Minibinder substitutions against a bacterial carrier domain-containing protein

The target was a bacterial carrier domain-containing protein, with the sequence: MITRKQSLDLVIQRLGSLALELGKPALLNADESTHLFGDAAHLDSIGLVTLIADLEQDIFNQFGKRVTLADEKAMSRLTSPFRRVGLLADYMVEVVNKV

The starting minibinder was: MDKKEFLRTAKVLLGALISPKDMRKIKEAVKNGDYKKAEEILRKVQYEMLKNPKYRKYRKVIRRVFRKIMRQLKELEEENQ

All structures and effects on binding came from computational prediction, and none was measured.

K68M, in binder helix 4, scored below the starting design. The lysine had rested against target A53 and formed a salt bridge with target E56. The methionine mutant could not be placed reliably on the target, suggesting that the charge pair helped position the helix. The starting design remained the incumbent, the best so far.

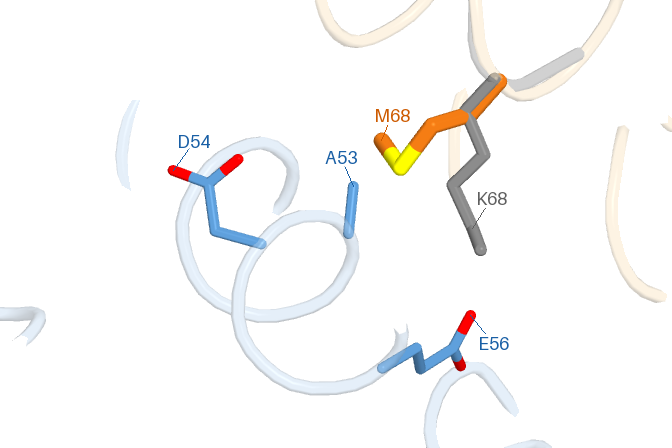
K68M laid onto the earlier pose, with the old side chain gray, the new one orange, and target A53, D54 and E56 blue. Each close-up shows one of several predicted models, with close polar atoms joined by dashes; the text goes by what most predictions agree on, which may be fewer bonds.

R71Q, a turn farther along, left predicted affinity essentially unchanged and was not kept. The arginine had hydrogen-bonded to target Q57, which the glutamine only grazed, so that bond appeared dispensable.

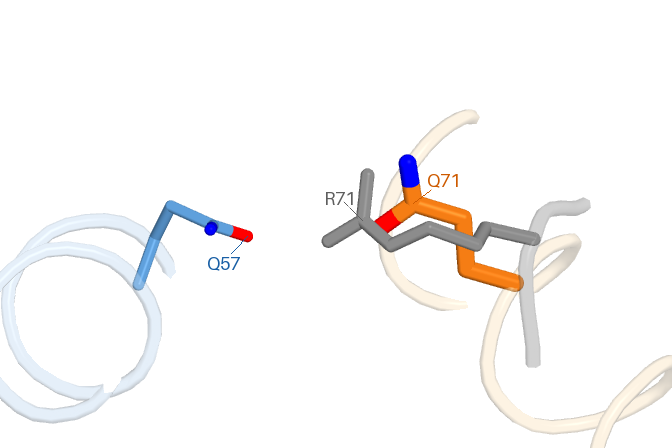
R71Q beside target Q57.

V12F, in binder helix 1, was predicted to stabilize the complex. The valine had touched target A70, D71 and E72. The phenylalanine gave up E72 but also reached target L48, V49, I52, M75 and F82. Its ring probably filled a hydrophobic pocket too deep for valine, outweighing a lost salt bridge between binder K11 and target E72. This mutant became the incumbent.

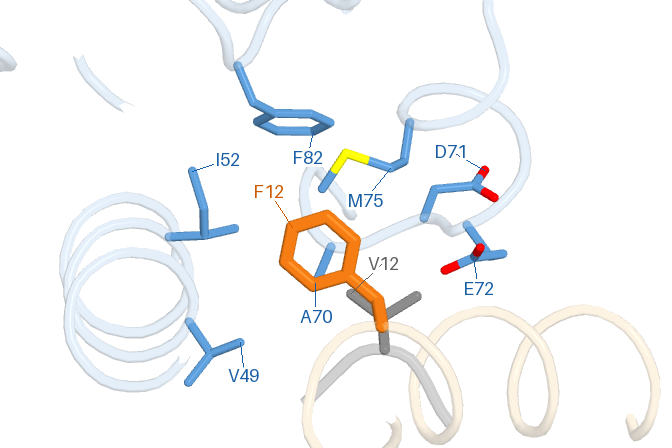
V12F among target V49, I52, A70, D71, E72, M75 and F82.

E5N, early in helix 1, scored about level with the incumbent and was set aside. The glutamate's hydrogen bond to target T68 disappeared at no evident cost, and the asparagine found no lasting partner.

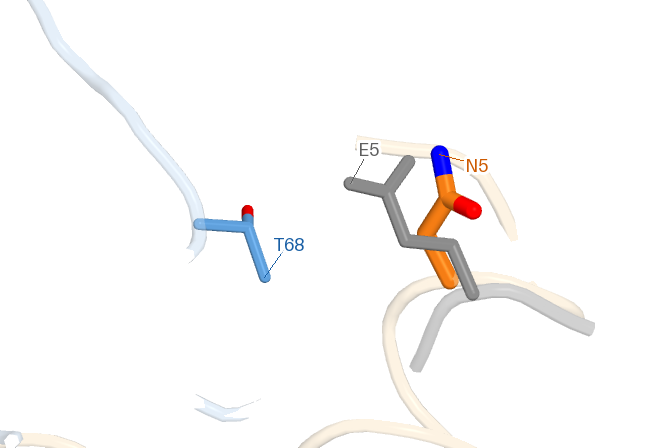
E5N beside target T68.

The double mutant L13Y/Y58R was predicted to bind more tightly. In helix 1, the leucine had contacted target V49 and A70. The new tyrosine lay against target I52, E56, T68 and A70, hydrogen-bonding to E56 and the A70 backbone. In helix 4, the arginine kept the old tyrosine's contact with target I46 but lost target L22. The binder shifted, bringing its A16 onto target S45 and I46 and moving its R8 salt bridge from target D71 to E72. Both substitutions were carried forward, although this comparison could not divide the credit.

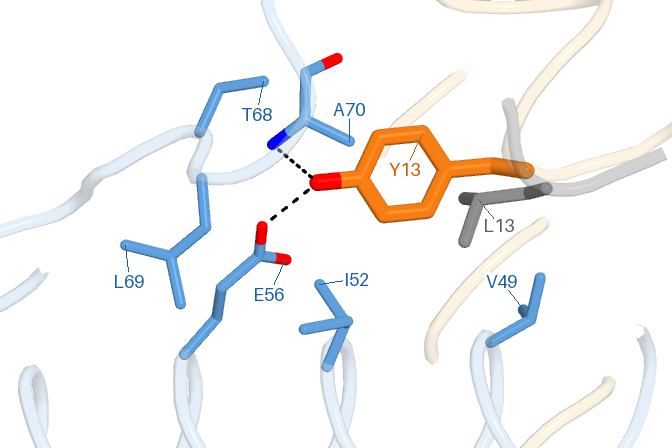
L13Y among target V49, I52, E56, T68, L69 and A70.

The reversion Y13L, with binder R58 retained, lowered predicted affinity. The leucine returned to target V49 and A70 without the tyrosine's hydrogen bonds, and binder A16 left target S45 and I46 as the pose moved. This isolated a contribution from the tyrosine, which was kept. Its ring and hydroxyl probably suited a site mixing nonpolar surface with polar groups.

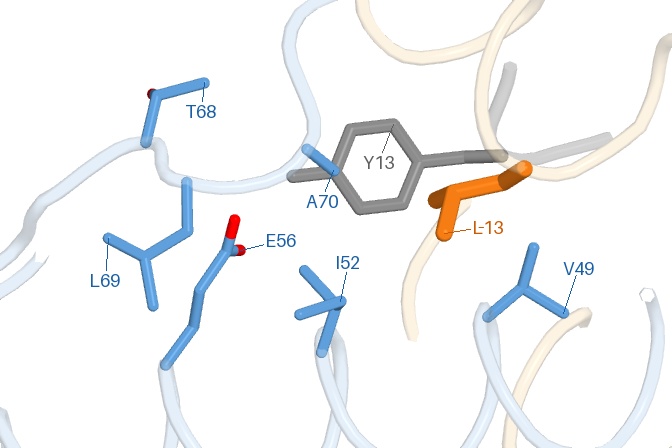
Y13L among target V49, I52, E56, T68, L69 and A70.

I18L, in a binder loop, was computed to be unfavorable and was dropped. Neither side chain consistently touched the target. Binder A16 lost its contact with target I46, hinting at an indirect effect, but the contacts gave no clear explanation.

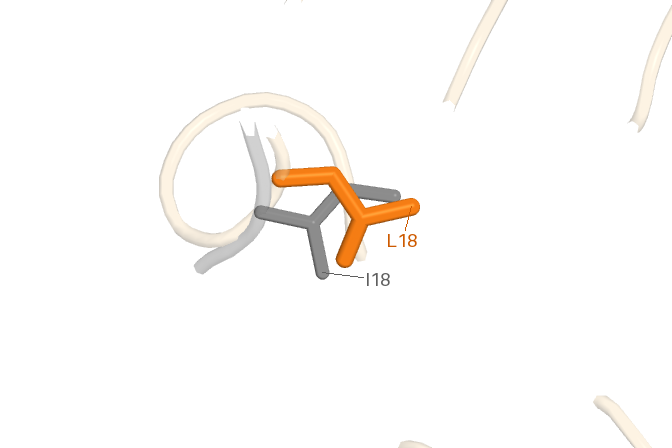
I18L, with no target residue close enough to be drawn.

F12R/A16S, both in helix 1, scored far below the incumbent. The phenylalanine had occupied the hydrophobic pocket and the alanine had sat against target S45 and I46, whereas the mutant had no dependable binding geometry. Burying a charged arginine would plausibly be costly, but the serine might also have contributed. Neither was kept.

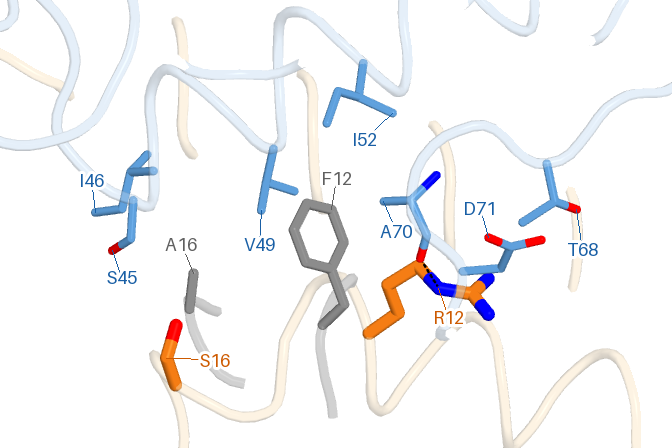
F12R/A16S with target S45, I46, V49, I52, T68, A70 and D71.

F12Y was predicted to destabilize the complex greatly. The phenylalanine had nestled among target L48, V49, I52, A70 and M75, and adding just a hydroxyl left the binder's placement uncertain. The pocket probably lacked either room or a hydrogen-bond partner for that group, and phenylalanine stayed.

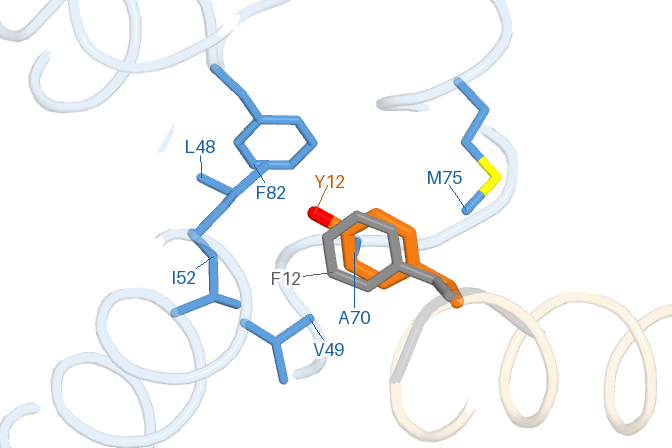
F12Y laid onto the earlier pose, with target L48, V49, I52, A70, M75 and F82.

With V61L, in helix 4, predicted affinity was lower. The valine had touched target T50, and the leucine additionally reached target E21, L22 and I46. However, the binder moved, separating its F12 from target L48 and its Y13 from target I52. The extra local contact may have come at the expense of helix 1 packing, and the incumbent stood.

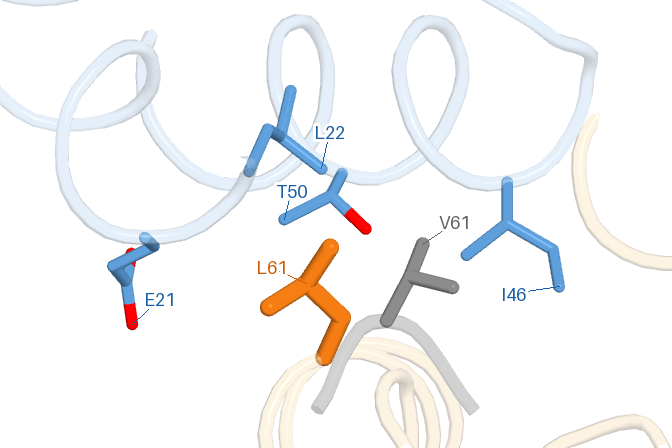
V61L with target E21, L22, I46 and T50, the old binder laid onto the new pose.

The F12M/R71S mutant was predicted to bind more weakly and was discarded. The methionine met target A70, D71, E72, M75 and F82 but missed L48, V49 and I52, which the ring had reached. The serine removed a positive charge near target R66 and made no persistent contact. In the altered pose, binder Y13 also lost packing against target I52 and E56. Poorer filling of the pocket was a plausible cause, though neither substitution was tested alone.

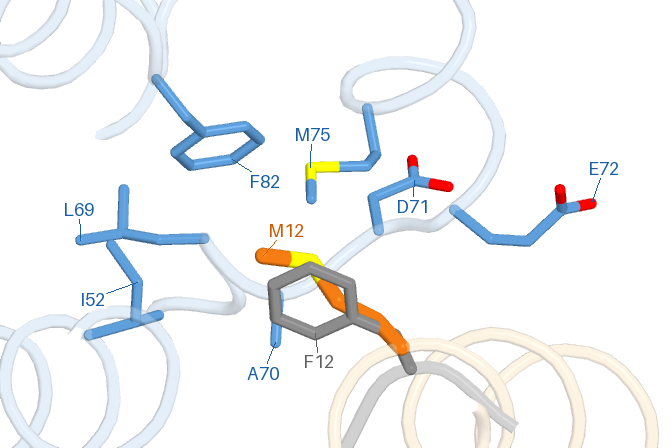
F12M among target I52, L69, A70, D71, E72, M75 and F82.

N52D was computed to be roughly neutral and was not adopted. Neither asparagine nor aspartate at this binder loop position engaged the target steadily.

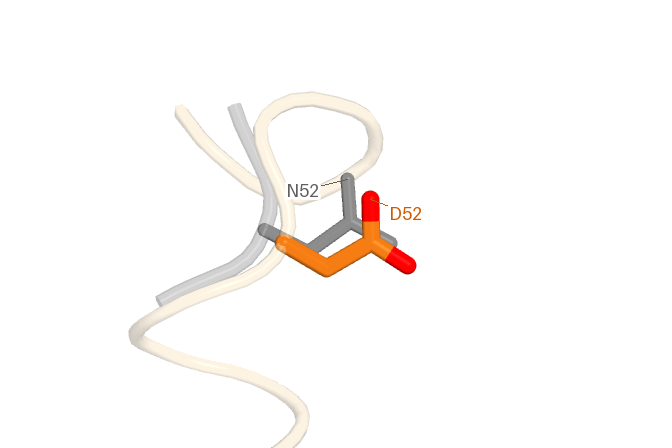
N52D, with no target residue near enough to be shown.

R8M, in helix 1, scored above the incumbent and replaced it. The arginine had lain against target E72 and formed a salt bridge with it. The methionine kept the packing and added target M75, which binder F12 also touched. Extending that hydrophobic cluster appeared to be worth more than the charge pair.

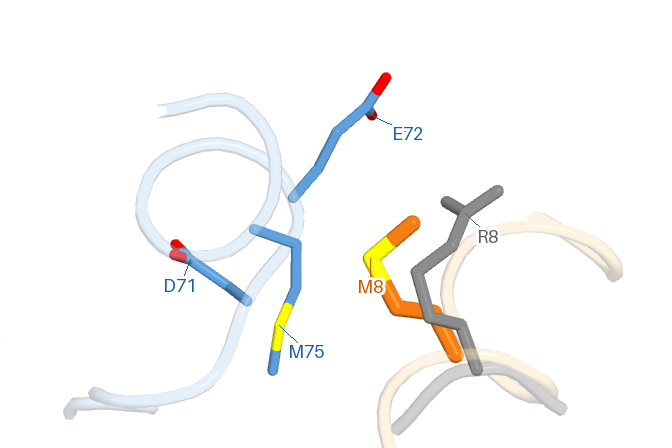
R8M beside target D71, E72 and M75.

For K68N, predicted affinity was much lower. In the incumbent, the lysine paired with target E56 and hydrogen-bonded to target T68 and the backbone of target V67. The shorter, neutral asparagine touched target A53 and hydrogen-bonded to E56, but no longer reached the V67–T68 loop, and the binder shifted. Together with K68M, this suggested that the position needed a positive charge on a long side chain. Lysine was retained.

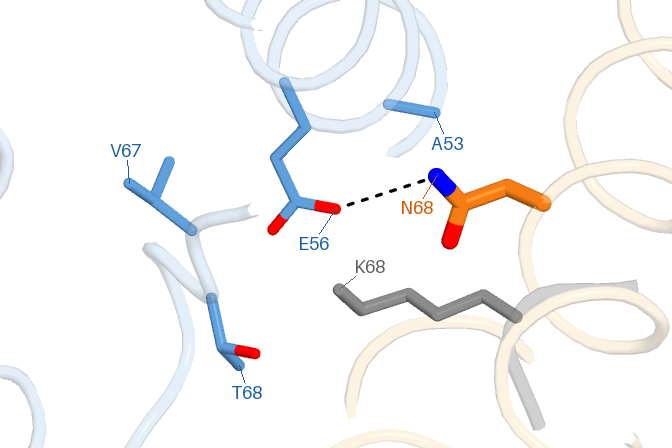
K68N with target A53, E56, V67 and T68.

V61Q was computed to be unfavorable and was not carried forward. The valine had by now settled against target V49 and T50. The glutamine touched target L22 and T50 and hydrogen-bonded to target E21, while the pose changed and binder Y13 lost packing against target E56 and T68. As with leucine, a longer side chain here seemed to unseat helix 1.

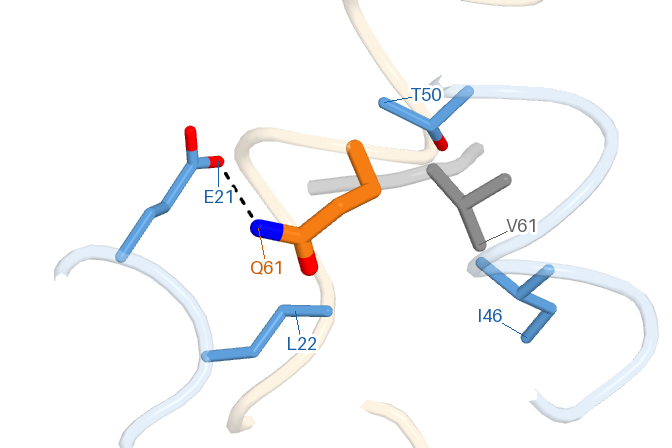
V61Q with target E21, L22, I46 and T50, the old binder laid onto the new pose.

The Y13H mutant was predicted to bind far more weakly, leaving the incumbent in place. The tyrosine had linked target E56 to the backbone of target A70. The histidine instead hydrogen-bonded to the backbone of target V49 and lay against V49, I52 and A53. The binder shifted, and its A16 left target S45 and I46. Like leucine, histidine was probably too short to reproduce the tyrosine's bridge.

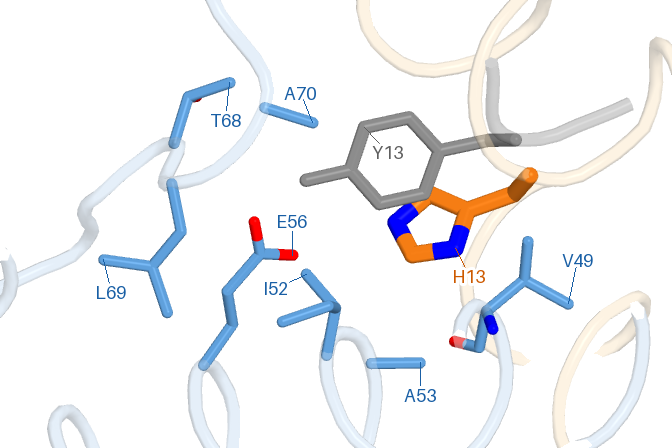
Y13H among target V49, I52, A53, E56, T68, L69 and A70.

The best design overall carried R8M/V12F/L13Y/Y58R and scored far above the starting design, with a confidently predicted interface. Its sequence was: MDKKEFLMTAKFYLGALISPKDMRKIKEAVKNGDYKKAEEILRKVQYEMLKNPKYRKRRKVIRRVFRKIMRQLKELEEENQ

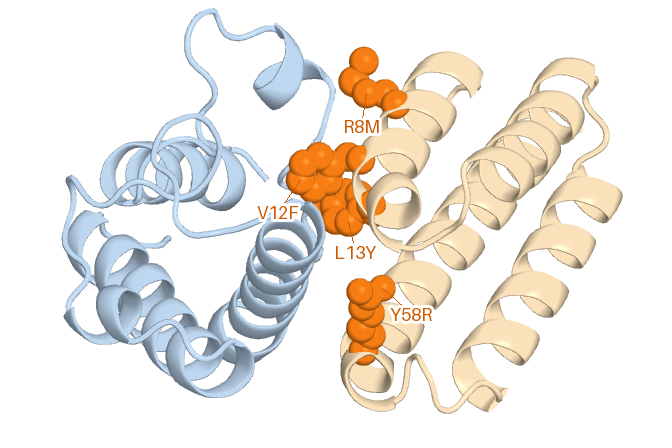
The whole final complex, with the target pale blue, the binder pale orange and the side chains that differ from the start as orange spheres.

The predictions favored a binder anchored by nonpolar and aromatic side chains on helix 1. Binder position 12 did best with phenylalanine in the pocket formed by target L48, V49, I52, A70, M75 and F82. Position 13 favored tyrosine, bridging target E56 and the A70 backbone, and position 8 preferred methionine to arginine beside target M75. Binder A16 rested on target S45 and I46, though it was never varied alone.

On helix 4, the predictions favored a compact valine at position 61 and a lysine at 68 reaching target E56 and the V67–T68 loop. Binder K60 and R64 supplied salt bridges to the acidic patch of target E21 and D54, but their importance was untested. The changes to avoid were a polar or smaller side chain at 12, a shorter one at 13, a longer one at 61, a neutral one at 68, and leucine at loop position 18. Added contacts did not raise predicted affinity when they disturbed the packing of binder F12 or Y13.